Our target is a cyclase/dehydrase from Micromonospora.

Here is its sequence: MILVERSAHVMAPVEAVWEVVQRAEQLPAWLAGVRAAEVLSGEGFGRRQLVQAGRGSAHEAEVIAYQEPTLIGWRERAKGAGARAEARTEIYVQLTADEEEGGTIVRLIVVRWPAGPVKAALLRLGLRRVGADLEDSLARLTDLAAVG

And here is the starting minibinder: DKELLMYAAYVISQAEKAAKAKNDGLLGAFLSIYKSFLEEGGKDPELTKKYEALLKYHDKRMAEKAQ

Folding the sequences together gives this model.
């Protein structure tokens, strides 16, 4: 298990940020590495969605945490070619209203379970890039939510 | 694995903070992360004892909200 998180202040109401972060179709607009996403079935907790990262094939994801308008999290599963084990990635977005300055504090958490000890070691070497991708995502979210 | 236990301890600490804040959604999220640590073969008797207490508290709160 590897966990990376970043936070940013977004000058938009919690409800406005929520309308962006909870929609699967909006993920490509702000979440680094997502090229396309669409809902397969359901709403809220247990919603299934397809997520395409980069040039790879789309992966099914399931919403595993949901508390409107402050928390959404989903789990993505990916198989390696010929692999028996799946690597998992979970993404959580937590929103907190900033009562003092206004706007929203956005906390973005990525948790990864690599498919074995070798891939775990490779993932640890890439932790700075995972962190940078989270920072890029939060910057894009800030811009997107500011426009409305 | 020292780093794995550090992440698991962080997750439990965050679950404890969420429980104190009565943030049931966030508590549920961190409990779910720790459950996955256990499913992947993670072992730590002290952290797991805290997890079980937090899970029982969370289940009770969810049951109260469902009435």
């Amino acid at each position: 298990m590897i966990l990376v998180e970043r936070s940013a202040h977004v000058m938009a109401p919690v409800e406005a940020v929520w309308e962006v972060v909870q929609r699967a179709e909006q993920l490509p607009a702000w979440l680094a590495g997502v090229r396309a996403a669409e809902v397969l079935s359901g709403e809220g907790f247990g919603r299934r969605q397809l997520v395409q990262a980069g040039r790879g094939s789309a992966h099914e994801a399931e919403v595993i945490a949901y508390q409107e308008p402050t928390l959404i999290g989903w789990r993505e599963r990916a198989k390696g070619a010929g692999a028996r084990a799946e690597a998992r990635t979970e993404i959580y977005v937590q929103l907190t209203a900033d009562e003092e300055e206004g706007g929203t504090i956005v906390r973005l958490i990525v948790v990864r379970w690599p498919a074995g000890p070798v891939k775990a070691a490779l993932l640890r070497l890439g932790l700075r890039r995972v962190g940078a991708d989270l920072e890029d995502s939060l910057a894009r979210l800030t811009d997107l939510a500011a426009v409305g | 694995d020292k780093e794995l236990l550090m992440y698991a301890a962080y997750v439990i600490s965050q679950a404890e903070k969420a429980a104190k804040a009565k943030n049931d959604g966030l508590l549920g999220a961190f409990l779910s992360i720790y459950k996955s640590f256990l499913e992947e073969g993670g072992k730590d008797p002290e952290l797991t004892k805290k997890y079980e207490a937090l899970l029982k508290y969370h289940d009770k709160r969810m049951a109260e909200k469902a009435q």

Every structure and binding outcome that follows was computed, and none was measured.

The first variant carried Y7V and S36W, and the binder was now predicted to bind far less readily. Y7 had rested against the target's M1, I2 and L3, while S36 had hydrogen-bonded to its R88 and touched W113. Tryptophan may have been too bulky for the serine's place, but no reliable pose emerged to show this. The starting sequence remained the working design.

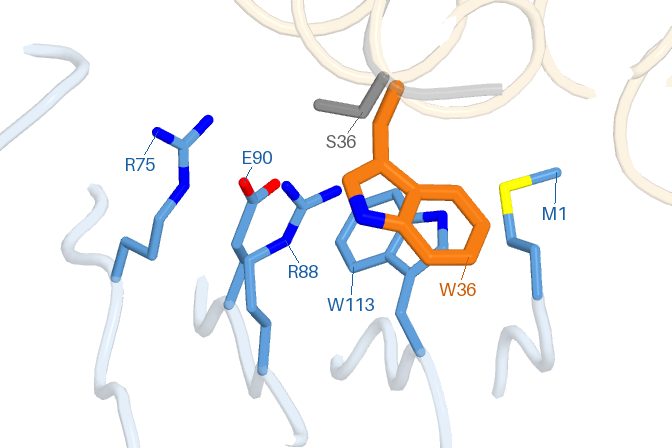
S36W, overlaid on the earlier pose near target R88 and W113, with the old side chain gray, the new one orange and target residues blue. Here and below, any dashes link polar atoms that lie close in one sampled model; the text follows the consensus of the predictions, so the two can differ.

The S32Q and I33V changes badly hurt predicted binding. S32 had only grazed the target, but I33 had nestled against its Y92, V111 and W113. Valine, one carbon smaller, may have underfilled that hydrophobic patch, though the variant could not be placed with confidence.

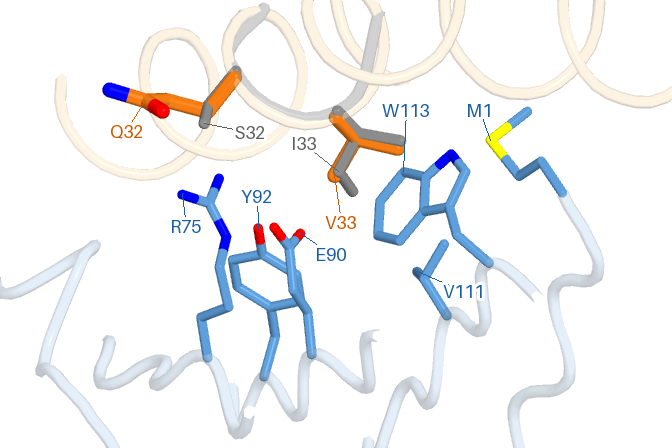
S32Q and I33V, overlaid on the earlier pose near target Y92, V111 and W113.

As far as modelled binding went, Y10H with I33Y was strongly detrimental. Y10 had lain against the target's L3 and E5, hydrogen-bonding to E5 and R107. Without a dependable pose, we can only infer that histidine fell short of those partners or that tyrosine crowded position 33.

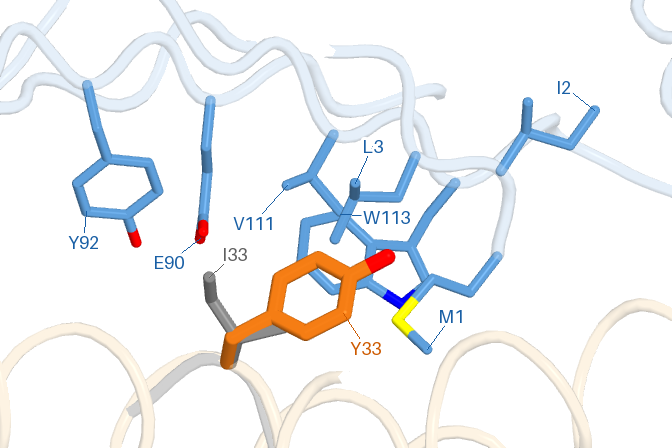
I33Y, overlaid on the earlier pose near target L3, Y92 and W113.

With G25L and E39R, the binder was expected to bind far less readily. The backbone of G25 had hydrogen-bonded to target Q67, and E39 had brushed target R88. Leucine may have lacked room, or the two arginines may have repelled each other; no clear pose settled the question.

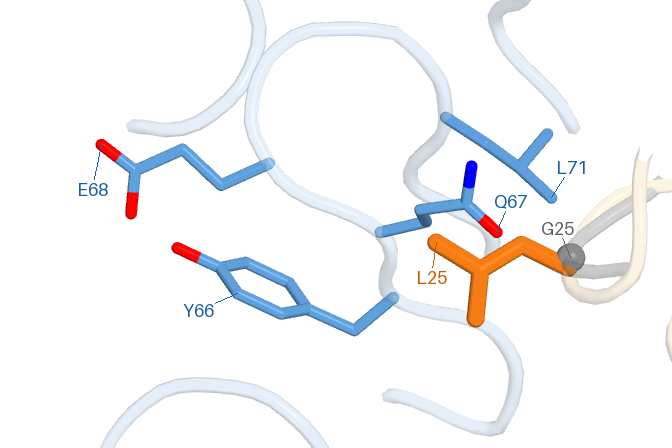
G25L, overlaid on the earlier pose near target Q67 and L71.

Together, F30L, S36V and E40Q severely hurt computed binding, leaving no trustworthy pose. F30 had leaned on target I109, while S36 and E40 had held target R88 through a hydrogen bond and a salt bridge. Valine lacks the hydroxyl and glutamine the charge, but the effects could not be separated.

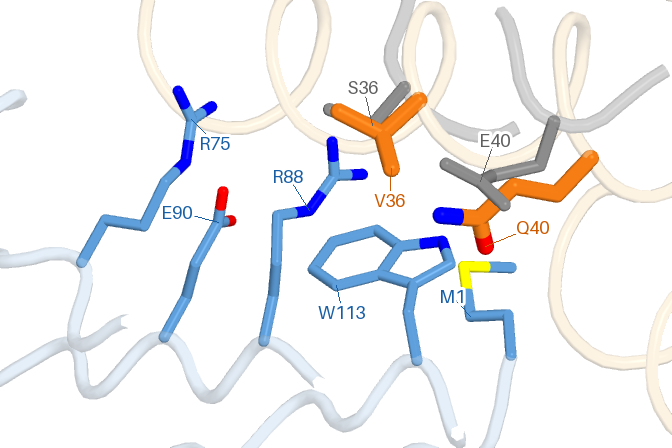
S36V and E40Q, overlaid on the earlier pose near target R88 and W113.

For predicted binding, Y10Q with E40K was highly detrimental. The first mutation removed the ring beside target L3 and E5, and the second put a positive charge where glutamate had paired with target R88. Either could explain why no convincing complex formed in the model.

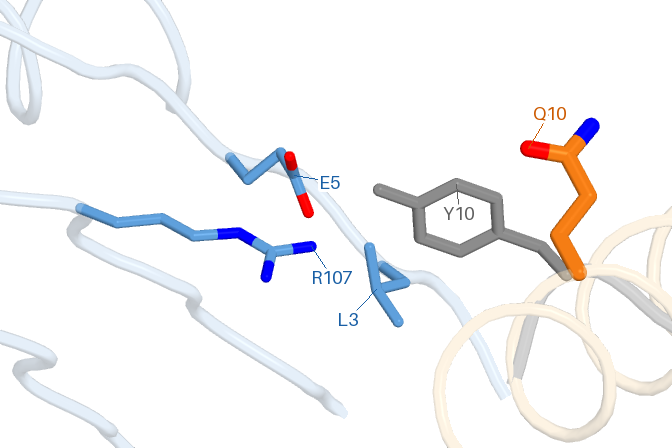
Y10Q, overlaid on the earlier pose near target L3, E5 and R107.

Given F30D and E40Q, the binder was predicted to bind more readily, and this became the working design. D30 gave up target I109 and found no steady partner, while Q40 stayed against target W113 without the salt bridge. Elsewhere, the binder's Y10 and Q14 lost their hydrogen bonds to target R107, but its N23 gained bonds to target Q94 and T96, and its L26 reached R107. That shift may have compensated, though the contacts did not fully explain the gain.

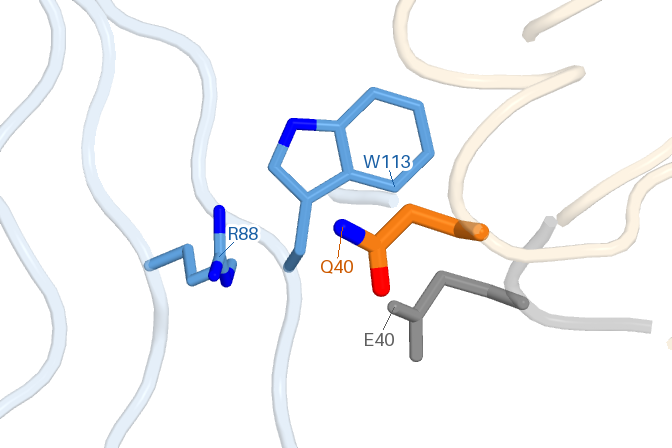
E40Q beside target R88 and W113.

The A29K and E39N changes greatly hurt modelled binding, and the pose became uncertain. In the working design, A29 sat against target L71 and E39 formed a salt bridge with target R75. A long, charged lysine probably suited that hydrophobic contact poorly, and asparagine could not supply the negative charge.

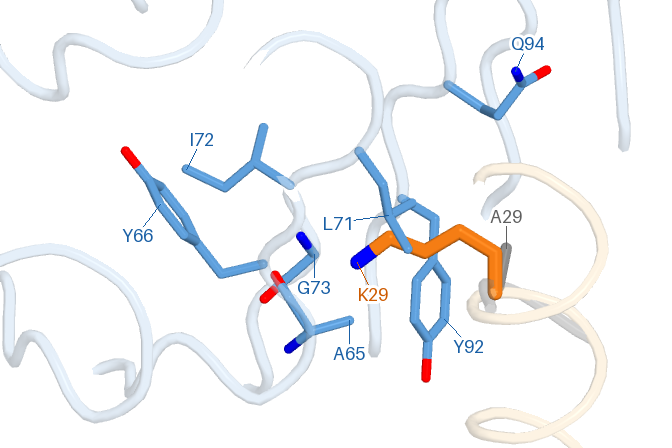
A29K, overlaid on the earlier pose near target L71, Y92 and Q94.

As for computed binding, L26T with F37V was very detrimental. L26 had pressed against target Q94 and R107, and F37 against target W113. Both replacements were smaller and branched near the backbone, so they may not have reached, although there was no reliable structure to check.

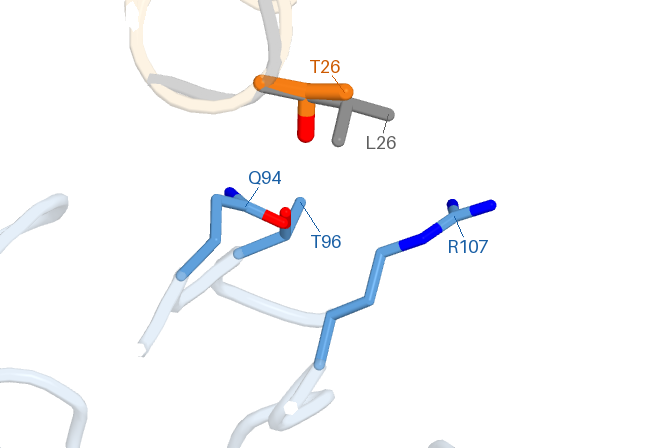
L26T, overlaid on the earlier pose near target Q94, T96 and R107.

Carrying L4I and G25N, the binder was expected to bind much less readily and had no well-defined placement. L4 had touched target M1, and G25 had skimmed target Q67, T70, L71 and Q94. Both variants that replaced this glycine fared poorly, suggesting limited room, but neither changed it alone.

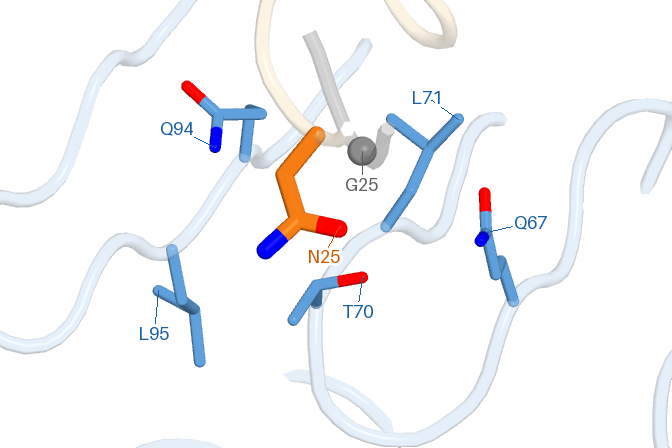
G25N beside target Q67, T70, L71 and Q94.

The G28W and H58Y changes sharply hurt predicted binding. W28 lay against target Q67, which glycine had scarcely reached, and Y58 kept the histidine's hydrogen bond to it. Despite some new packing elsewhere, the binder lost the hydrogen bonds from its N23 to target Q94 and T96, and from its S32 to target Y92. The larger rings may have nudged it out of position.

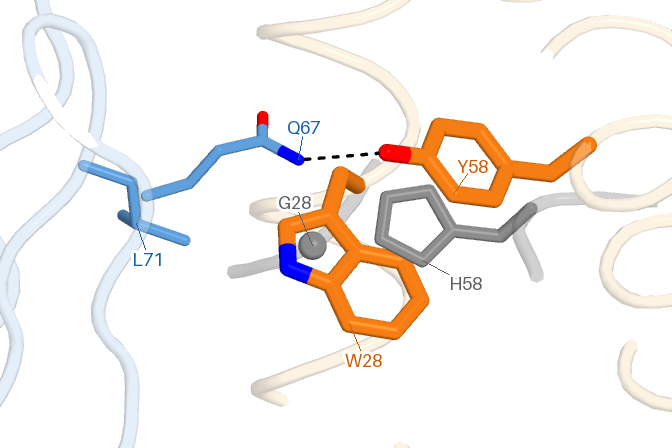
G28W and H58Y beside target Q67 and L71.

In terms of modelled binding, G28S with S36F was strongly detrimental and gave no dependable pose. G28 had lightly touched target Q67 and L71, while S36 by then hydrogen-bonded to target R75 and E90, next to W113. Phenylalanine could make neither bond and may have crowded this polar site.

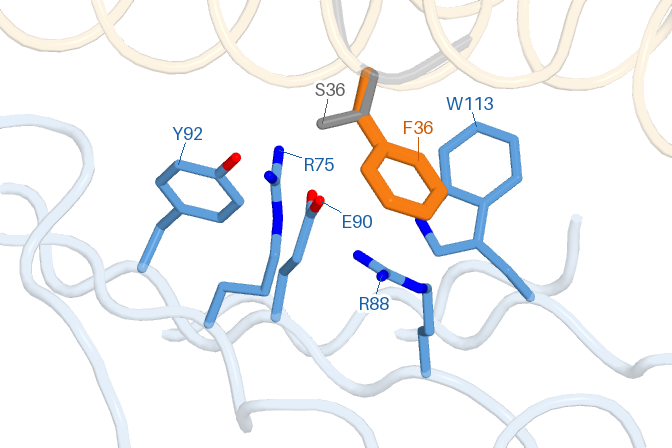
S36F, overlaid on the earlier pose near target R75, E90 and W113.

With S36Y and H58L, the binder was predicted to bind far less readily, and its position was unresolved. Tyrosine kept a hydroxyl, but probably held it too far out to replace serine's bonds to target R75 and E90. Leucine could not reproduce the side-chain hydrogen bond from H58 to target Q67.

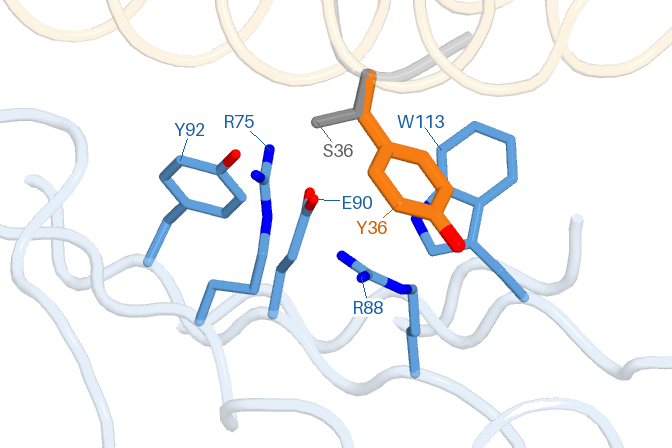
S36Y, overlaid on the earlier pose near target R75, E90 and W113.

The Y7A and Q40E changes helped computed binding, and both entered the working design. A7 touched only target M1, where tyrosine had also covered I2 and L3. E40 regained its salt bridge with target R88 and stayed against W113. The restored charge pair plausibly contributed, although trimming position 7 may have helped too.

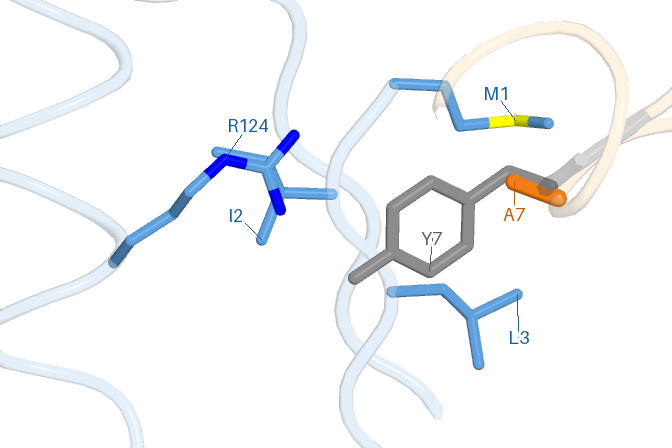
Y7A beside target M1, I2 and L3.

As far as predicted binding went, N23L with L26M was highly detrimental, leaving no credible pose. N23, in a binder loop, had hydrogen-bonded to target Q94 and T96, which a leucine side chain cannot do. The more flexible methionine may also have fitted less well than L26 against target Q94 and R107.

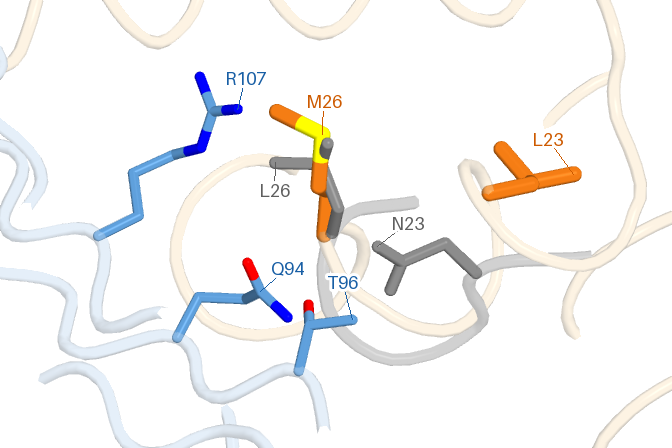
N23L and L26M, overlaid on the earlier pose near target Q94, T96 and R107.

With L4T, D30Y and F37Y, the binder was expected to bind more readily, and all three joined the working design. T4 kept the contact with target M1 and added a hydrogen bond to its backbone. Where aspartate had lacked a steady partner, Y30 rested on target I109 and hydrogen-bonded to E5, while Y37 remained against target W113. The binder's I33 also gained target L3 and I109, though its N23 lost target Q94 and its L26 lost target R107. Combining nonpolar surface with a hydroxyl seemed to suit positions 4 and 30, but no single mutation could be credited.

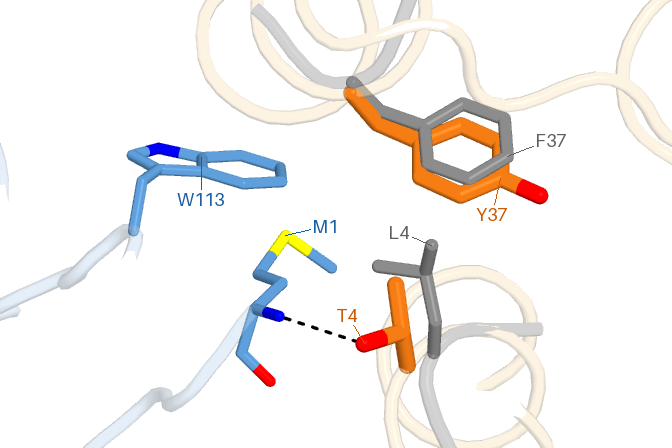
L4T and F37Y beside target M1 and W113.

The Y37F and E40M changes were roughly neutral for modelled binding, so the working design stood. F37 only grazed target M1 and W113, whereas tyrosine had rested on W113. M40 lost the salt bridge to target R88 but lay against E86 and W113, so the new packing may have offset the losses.

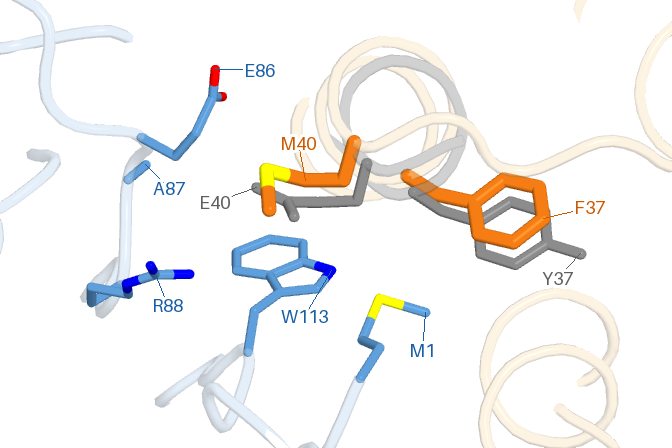
Y37F and E40M beside target E86, R88 and W113.

The best design overall was therefore the one that differed from the start by L4T, Y7A, F30Y and F37Y. It was predicted to bind far better than the start, with a confidently modelled interface.

Here is its sequence: DKETLMAAAYVISQAEKAAKAKNDGLLGAYLSIYKSYLEEGGKDPELTKKYEALLKYHDKRMAEKAQ

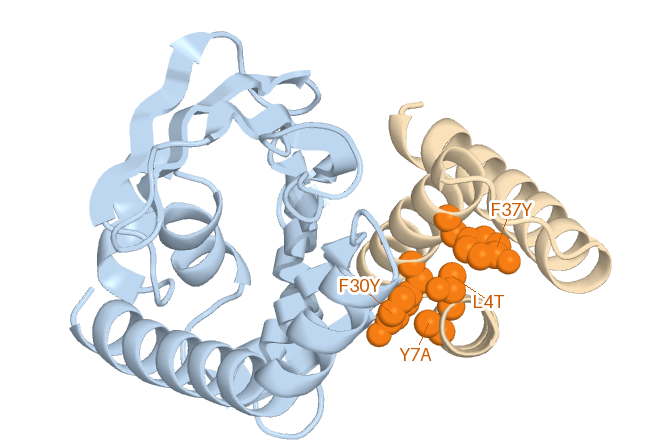
The final complex, with the target pale blue, the binder pale orange and side chains that differ from the start as orange spheres.

So what did this target want? Since mutations always came in groups, each preference is an inference. The predictions favored a hydrophobic center on the binder's second helix: I33 against target L3, Y92, I109 and V111, flanked by a small A29 on target L71, L26 on target Q94, and an aromatic residue at 37 near target W113. They also favored side chains that both packed and hydrogen-bonded, with tyrosines at 10 and 30 reaching target E5 and threonine at 4 meeting target M1.

Around that center, they favored polar partners: the binder's N23 for target T96, its H58 for target Q67, its E39 for target R75, and a small serine at 36 for target R75 and E90. Position 7 needed no ring, and although E40 paired with target R88, glutamine and methionine were tolerated alongside other mutations. What the predictions argued against was added bulk at 25, 28 or 29, hydrophobic or aromatic residues at 36, replacing Y10 or I33, and positive charges facing the target's arginines.